# Side-chain changes in a minibinder against a winged helix-turn-helix protein

The target is a winged helix-turn-helix domain-containing protein.

Target sequence: MSRPQLQDAWQAMRILKTFSLQQVRDAIEHTTLDSLKAFAKRLIAAKAIAENVDYEHITYTVLNAQYKPFKQPKNSDAKQKNSGRQRMWQSMRILNEFDAGQVASTADISVASARSYISILKKAGYIFVVKSAPRTGSVIERAGETTIYRMLKNTGPKRPVPKATGVFDPNTNELVEFNAVQRKTVKIAPVTLGEAHDFNS

Starting minibinder: QNFERYARRIDRLFEVMDRFEDEGMDNEEYEQFIDLFQQFLDDFLEAYRNGRPLSEEEAEEYFELFQAFMAELDEILRERRRRQ

The predicted pose of the binder on its target:
Amino acid sequence: MSRPQLQDAWQAMRILKTFSLQQVRDAIEHTTLDSLKAFAKRLIAAKAIAENVDYEHITYTVLNAQYKPFKQPKNSDAKQKNSGRQRMWQSMRILNEFDAGQVASTADISVASARSYISILKKAGYIFVVKSAPRTGSVIERAGETTIYRMLKNTGPKRPVPKATGVFDPNTNELVEFNAVQRKTVKIAPVTLGEAHDFNS
Amino acid sequence: QNFERYARRIDRLFEVMDRFEDEGMDNEEYEQFIDLFQQFLDDFLEAYRNGRPLSEEEAEEYFELFQAFMAELDEILRERRRRQ
């Protein structure tokens, strides 16, 4: 397994928390169970994960999500990491279903950046809302409830690049316009209330 | 016309944000910048989608704030480089 594949595997394990090797293989593409077994043995030896032998299946649990299974470049203070948007894109591809907090945590980036990129990808039709965060109910009923998204178009490993009216997708070499996706879905006449301009209020 | 001018400026802001994130920017001021940018982007796209004129007065107020944020964030990055 190459270093990028090992990075994706470890990120997938951290995202899943409790996992089988098949789940990791399905999440990261282009790897084998034998390669993942070898990597898992190293992680067990480092006490980063534990093996759970239960019934019909072997599962693993992440013990130390902060473990660093790769050497960092000598002259780096973290500059050699993938970009924040690239890390967020990989997180969304692996999670497949996620909220902004999960993307932010697994990509090591702010929640505001995750919300912004998710919003852009949603507008371009790459992801869709599965469950909206509740706007009513008690404080307790609303606590911990977040908008859940799901991947609709996983075009490949390279992040879509935001533009004002769409995204450029390096995996397909196409500009995906927001208008094309939104025109297909919008038949809603504007509400006549006269004030749909408060987005942060 | 008006939309194309602001679309090019928005494209530049996306590039600036990509650079800040590549440099590891994640502080509270950057989060405020992101939130303000998302608010403007939503306004821009709503106007564009519905064929309504984009208020130049409001748009220029946003871009004045963006420039102020970018200047402060650039100063933070310059300070980090000096400490390296």

All structures and shifts in binding described here come from computation, not from measurement.

## The binder's acidic side chains and Tyr48

The first variant, D11Q, is predicted to diminish binding sharply. In the starting design, Asp11 on binder helix 1 lies against target Lys163 and hydrogen-bonds to the backbone of target Ala164. With glutamine there, the binder cannot be placed reliably on the target. A short, negatively charged side chain probably suits a site that offers a backbone partner beside a lysine, whereas glutamine is longer and neutral. The starting design remains the reference, meaning the best design so far, which each new variant is built on and compared with.

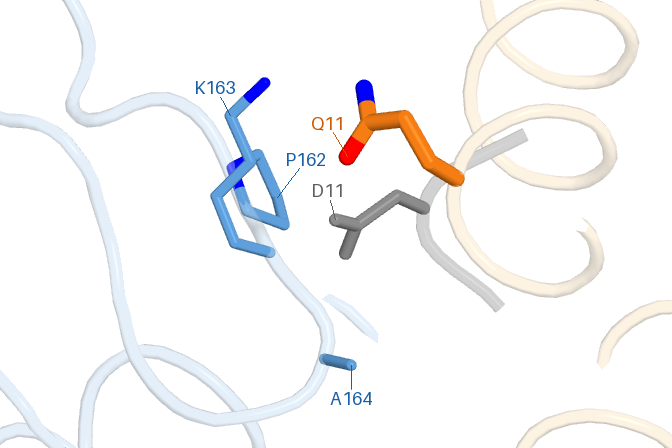
D11Q beside target Pro162, Lys163 and Ala164, with the old side chain in gray, the new one in orange and target residues in blue. Dashes in these pictures mark polar contacts in a single prediction; the description keeps to bonds found in a majority of the models.

D42E is predicted to boost binding. Asp42 on binder helix 2 forms a salt bridge with target Lys123, and Glu42 keeps it while the binder settles into a different position. The charge is the same, so the extra methylene may let the pair meet with less constraint on how the helix sits. Glu42 is carried forward.

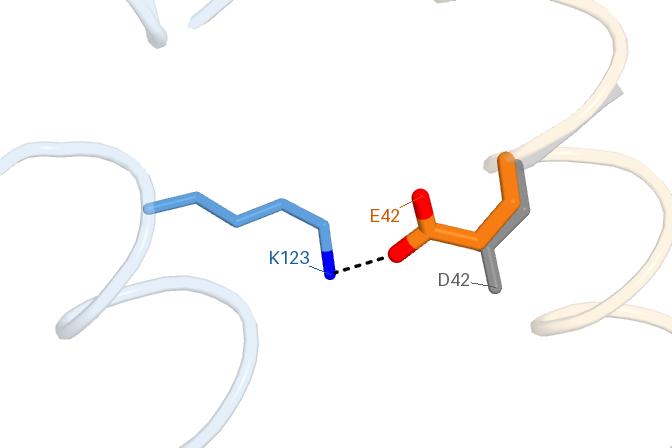
D42E shown with target Lys123.

With N2R/E21Y, predicted affinity is much lower. Both changes are on binder helix 1, where Asn2 has no stable contact but Glu21 forms a salt bridge with target Arg85 and rests against target Ile109 and Ser113. The variant has no dependable bound structure. Trading that carboxylate for a bulky neutral ring is the likelier cause, although the two changes are not tested apart. Neither is kept.

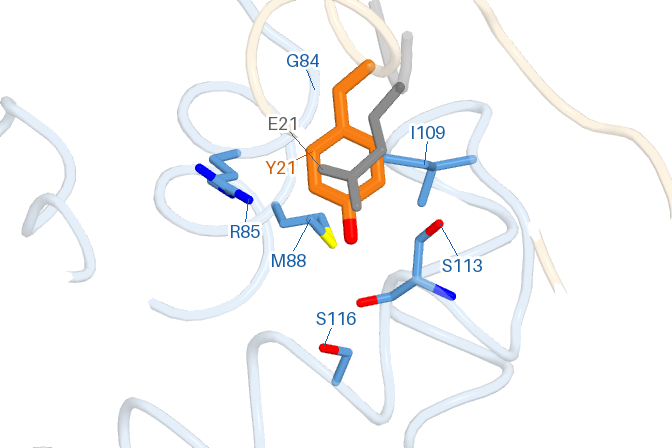
E21Y among target residues including Arg85, Ile109 and Ser113.

Y48L is predicted to diminish binding. Tyr48, near the end of binder helix 2, sits against target Thr165, whereas leucine meets target Val181 and the binder moves. Binder Asp18 gains a salt bridge to target Arg85, binder Asp26 reaches target Ser110, and binder Arg49 slides from target Asn179 to Ala180. These gains apparently do not make up for losing the aromatic ring at Thr165, and the reference keeps its tyrosine.

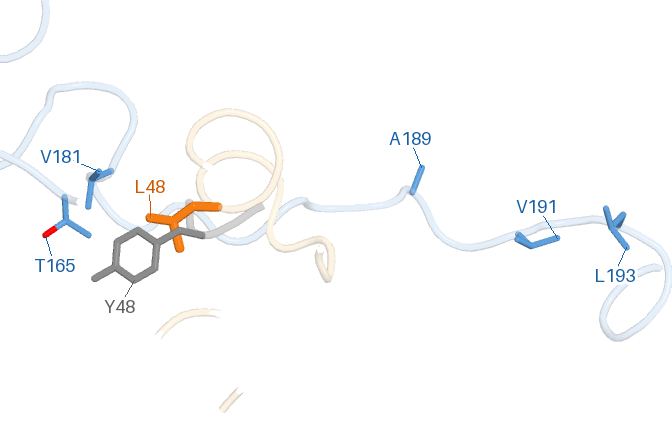
Y48L with target Thr165, Val181, Ala189, Val191 and Leu193.

Predicted affinity is far lower for D22Q. In the reference, Asp22 at the end of binder helix 1 touches target Ser83 and hydrogen-bonds to the backbone of target Gly84. No trustworthy arrangement emerges with glutamine. Its extra length may fit poorly so close to the target's main chain, though the change also removes a charge. It is dropped.

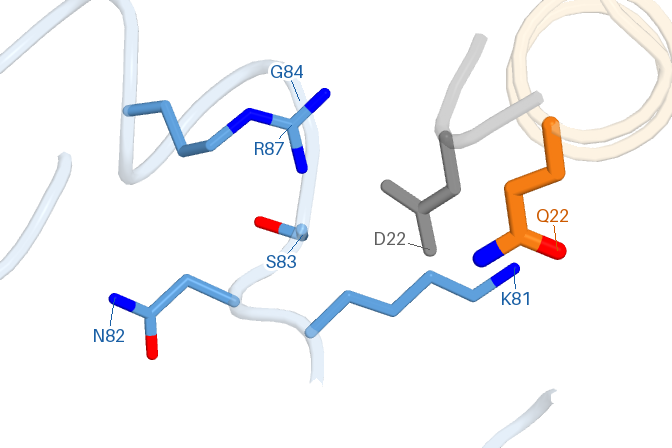
D22Q near target Ser83, Gly84 and Arg87.

## Along helix 2 and the start of helix 1

L41I is predicted to diminish binding greatly. Leu41 on binder helix 2 only grazes target Ile120 and Ala164, yet its isomer leaves the binder's placement uncertain. Such light contacts do not explain so large an effect. One possibility is that isoleucine, which branches right beside the backbone, puts its bulk in an awkward place. The reference is unchanged.

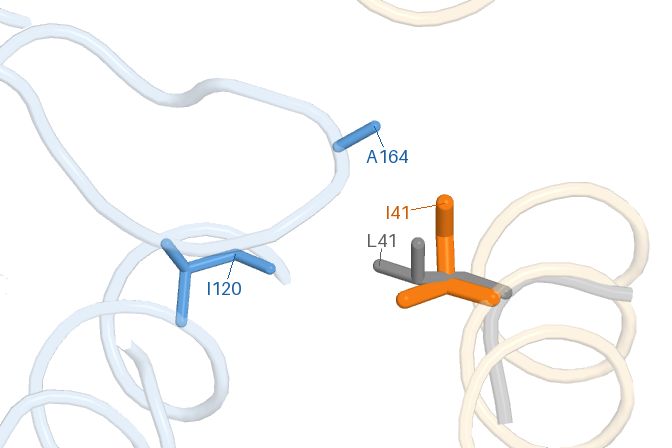
L41I facing target Ile120 and Ala164.

For R8Q/R49L, predicted affinity is lower. Arg8 on binder helix 1 has no lasting contact with the target, while Arg49 on helix 2 leans on target Asn179. The variant's bound structure is too uncertain to read. Leucine may be a poor partner for the polar groups of that target loop, but its effect cannot be separated from that of R8Q. Both changes are discarded.

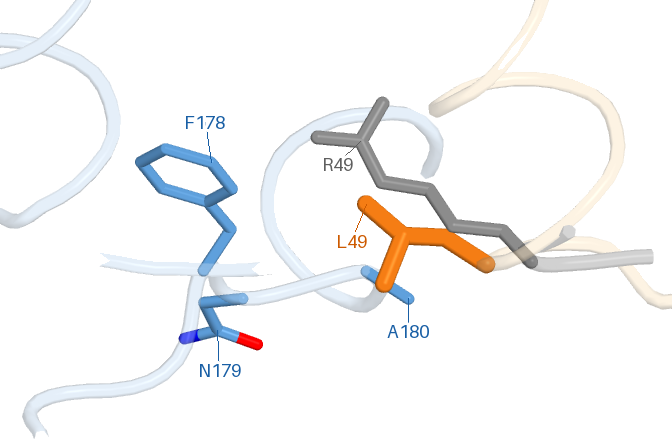
R49L alongside target Phe178, Asn179 and Ala180.

F3M/Y30Q gives a much lower predicted affinity. Phe3 on binder helix 1 makes no consistent contact, Tyr30 on helix 2 merely brushes target Ser113, and the variant finds no convincing position on the target. The interface offers little explanation. Either aromatic ring might help hold the binder's own helices together, but that is a guess. The reference keeps both.

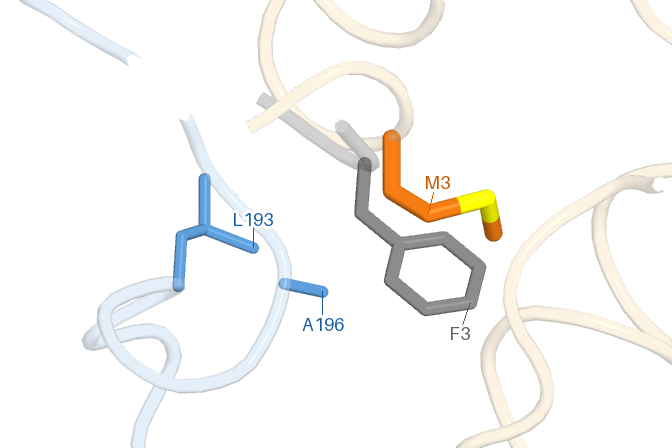
F3M shown with target Leu193 and Ala196.

The pair I34Y/N50V is predicted to diminish binding severely. On binder helix 2, Ile34 fits against target Ala112 and Ser113, and Asn50 has no regular partner on the target. The changed binder has no reliable placement. Small residues like Ala112 and Ser113 allow helices to approach closely, so there may be no room for a tyrosine, although N50V could also contribute. Neither change goes forward.

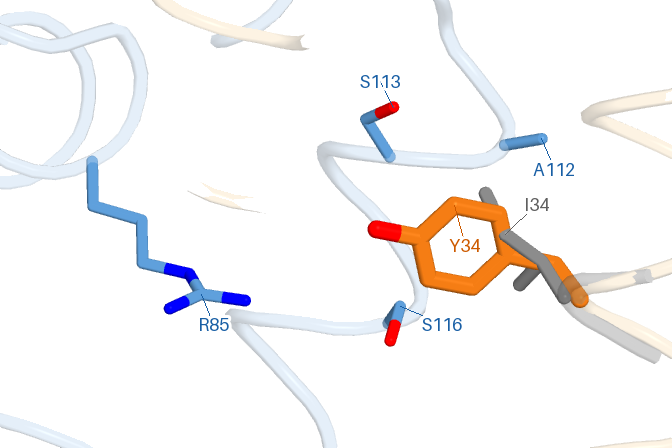
I34Y opposite target Arg85, Ala112, Ser113 and Ser116.

With E42R, predicted affinity is far lower. Binder Glu42 pairs with target Lys123, and with arginine in its place no well-defined complex is predicted. Aspartate and glutamate both form this salt bridge, whereas arginine would set one positive charge against another, so charge reversal is the natural explanation. Glu42 stays.

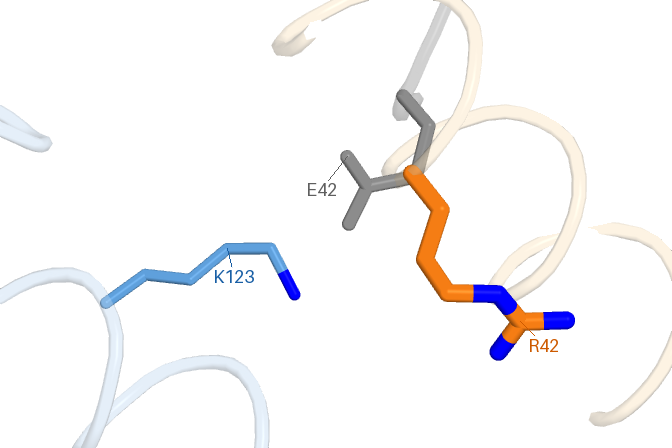
E42R next to target Lys123.

## The loop after helix 1 and the surrounding helices

M25K is predicted to boost binding. Met25, in the loop between binder helices 1 and 2, hardly reaches target Ser110, while lysine lies along target Asp108 and Ile109. As the binder repositions, its Asp22 gives up the hydrogen bond to the target's Gly84 backbone and gains a salt bridge with target Arg87, and its Glu21 no longer nestles against target Ser113. Lysine plausibly suits this spot because it offers a hydrocarbon stem to the isoleucine and a positive tip near the aspartate, though no salt bridge to Asp108 appears in this structure. This variant becomes the reference.

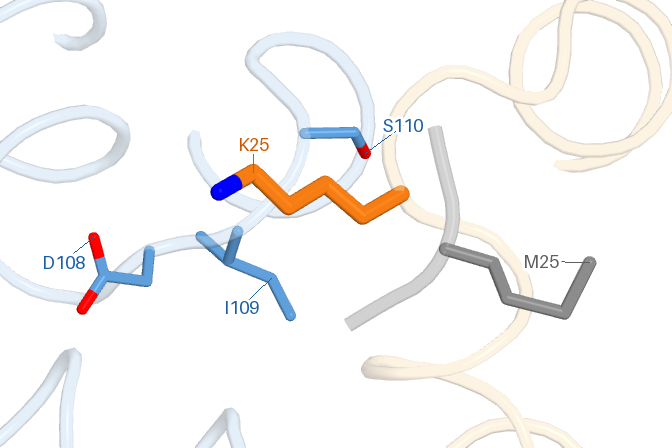
M25K beside target Asp108, Ile109 and Ser110.

R19E/A59P leaves predicted affinity about the same. Neither binder position, 19 on helix 1 or 59 on helix 3, holds a steady contact before or after, although the binder's placement shifts. A charge reversal and a helical proline can both be disruptive, but here they seem tolerated, perhaps because neither position engages the target. The pair is not adopted.

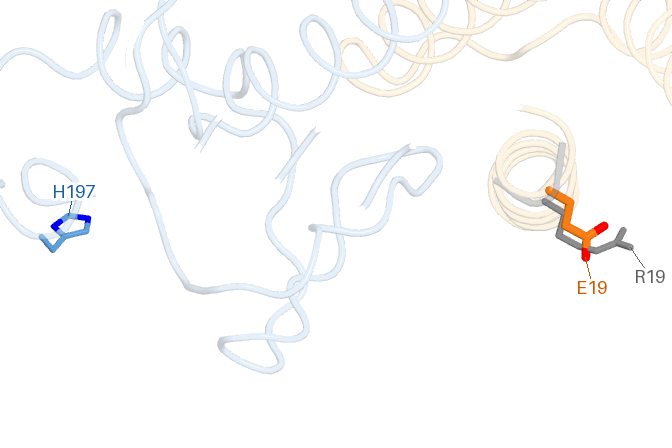
R19E shown with target His197.

Predicted affinity is higher with D18E/R49Q. Asp18 on binder helix 1 touches target Arg85 and forms a salt bridge with target Arg159. The longer Glu18 bridges to both arginines and also hydrogen-bonds to target Ser83. On binder helix 2, Arg49 only skims target Asn179 and Ala180, whereas Gln49 rests on Ala180 and hydrogen-bonds to the target backbone at Asn179 and Val181.

The binder moves as well. Its Glu21 exchanges a hydrogen bond to target Ser113 for a salt bridge and a backbone hydrogen bond with target Arg85, and its Leu45 loses contact with target Lys123. Longer reach into a basic patch and an amide that pairs with exposed backbone both look useful, so the credit cannot go to either alone. Both changes enter the reference.

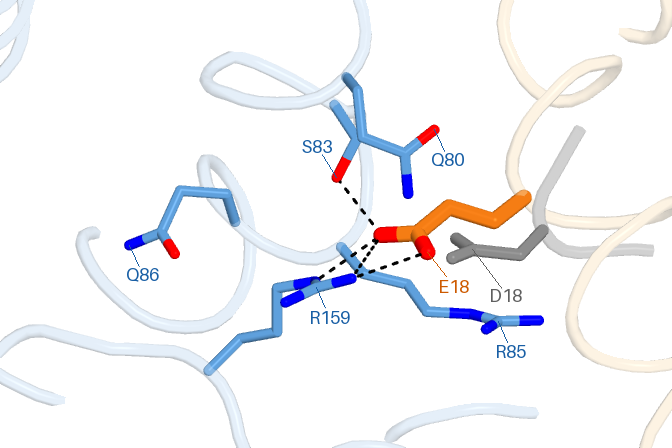
D18E among target residues including Ser83, Arg85 and Arg159.

D22N/L41W is predicted to boost binding. Binder Leu41 contacts target Ala164 in the reference, while tryptophan spreads across target Ile120, Lys123, Ala164 and Phe178 and hydrogen-bonds to the Ala164 backbone. At binder position 22, the salt bridge to target Arg87 becomes a hydrogen bond from asparagine, which retains aspartate's length.

In the adjusted complex, binder Lys25 forms a salt bridge with target Asp108, binder Ile34 meets target Ser113 and binder Gln38 hydrogen-bonds to target Ser119, while binder Glu23 loses its salt bridge to target Lys79. The indole seems to fill a largely nonpolar space that leucine leaves open, but no variant separates its contribution from that of D22N. The two are carried forward together.

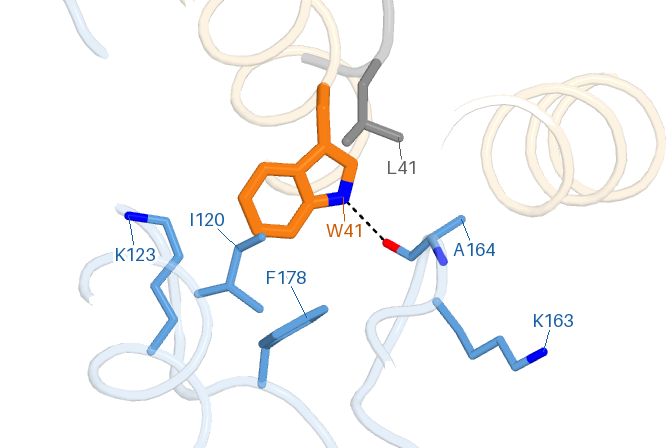
L41W with target Ile120, Lys123, Lys163, Ala164 and Phe178.

## Binder Ile10 and helix 3

For I10E, predicted affinity is much lower. Ile10 on binder helix 1 sits against target Ala164, which binder Trp41 also contacts, and the glutamate variant cannot be positioned with any certainty. Burying a carboxylate against this nonpolar patch would probably cost its hydration with little in return. The reference retains Ile10.

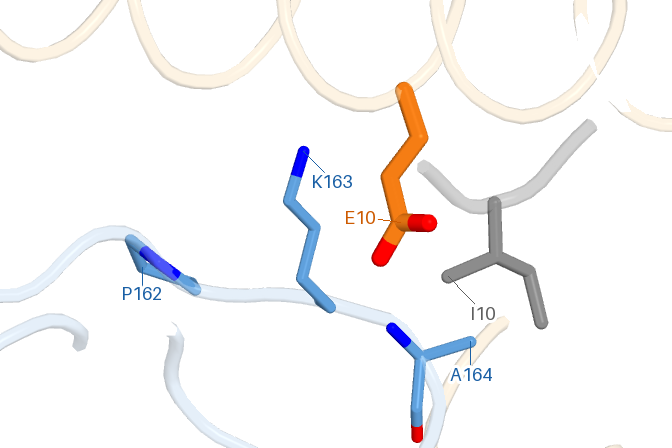
I10E near target Pro162, Lys163 and Ala164.

E72V is predicted to leave binding essentially unchanged. Position 72 is on binder helix 3, and neither glutamate nor valine holds a contact with the target there, so the added hydrophobic surface apparently finds no partner. The change is not kept.

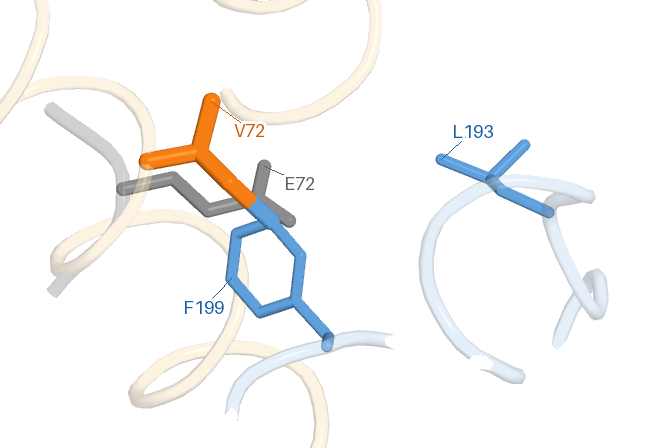
E72V shown with target Leu193 and Phe199.

With E58Q, predicted affinity is similar to that of the reference. This position, also on binder helix 3, has no persistent target contact as either an acid or an amide, which probably explains why its charge matters little. The reference stays as it is.

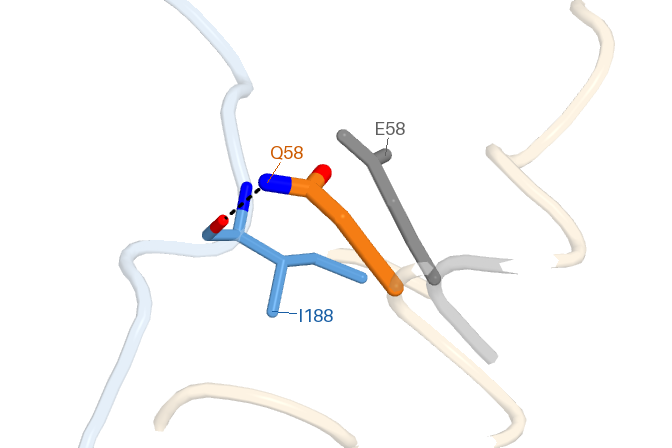
E58Q shown with target Ile188.

## The interface as a whole

The best design overall carries D18E/D22N/M25K/L41W/D42E/R49Q, and its predicted affinity is far higher than that of the starting design. Its interface is modelled with confidence.

Final minibinder: QNFERYARRIDRLFEVMERFENEGKDNEEYEQFIDLFQQFWEDFLEAYQNGRPLSEEEAEEYFELFQAFMAELDEILRERRRRQ

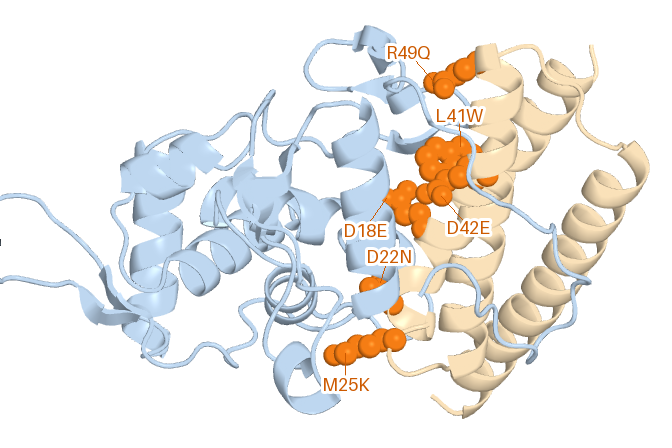
The whole final complex, with the target in pale blue, the binder in pale orange and the side chains that differ from the start as orange spheres.

On binder helix 1, the predictions favor acids facing the target's basic residues: Asp11 at Lys163 and the Ala164 backbone, Glu18 at Arg85 and Arg159, and Glu21 at Arg85. Binder position 22 appears to suit a short polar side chain, either aspartate or asparagine. Charge matching continues with binder Lys25 at target Asp108 and binder Glu42 at target Lys123 and Lys184, with glutamate preferred over aspartate at position 42.

The modelled nonpolar center is formed by binder Ile10, Phe14, Trp41, Phe44 and Leu45, gathered around target Ile120, Pro162, Ala164 and Phe178, with room for a large aromatic ring at position 41. Around it, the favored design has a compact hydrophobic residue at binder position 34, tyrosine at 48, and glutamines at 38 and 49 that hydrogen-bond to target serines and loop backbone, respectively. Binder helix 3 reaches target Ile188 and Ala189 through Tyr62, but the changes tried elsewhere on that helix make little predicted difference.

The predictions argue against giving the binder an acid at position 10, a positive charge at 42, glutamine at 11 or 22, isoleucine at 41 or leucine at 48. On the weaker evidence of paired changes, they also disfavor tyrosine at 21 or 34, leucine at 49, and removing the aromatic rings at 3 and 30 together.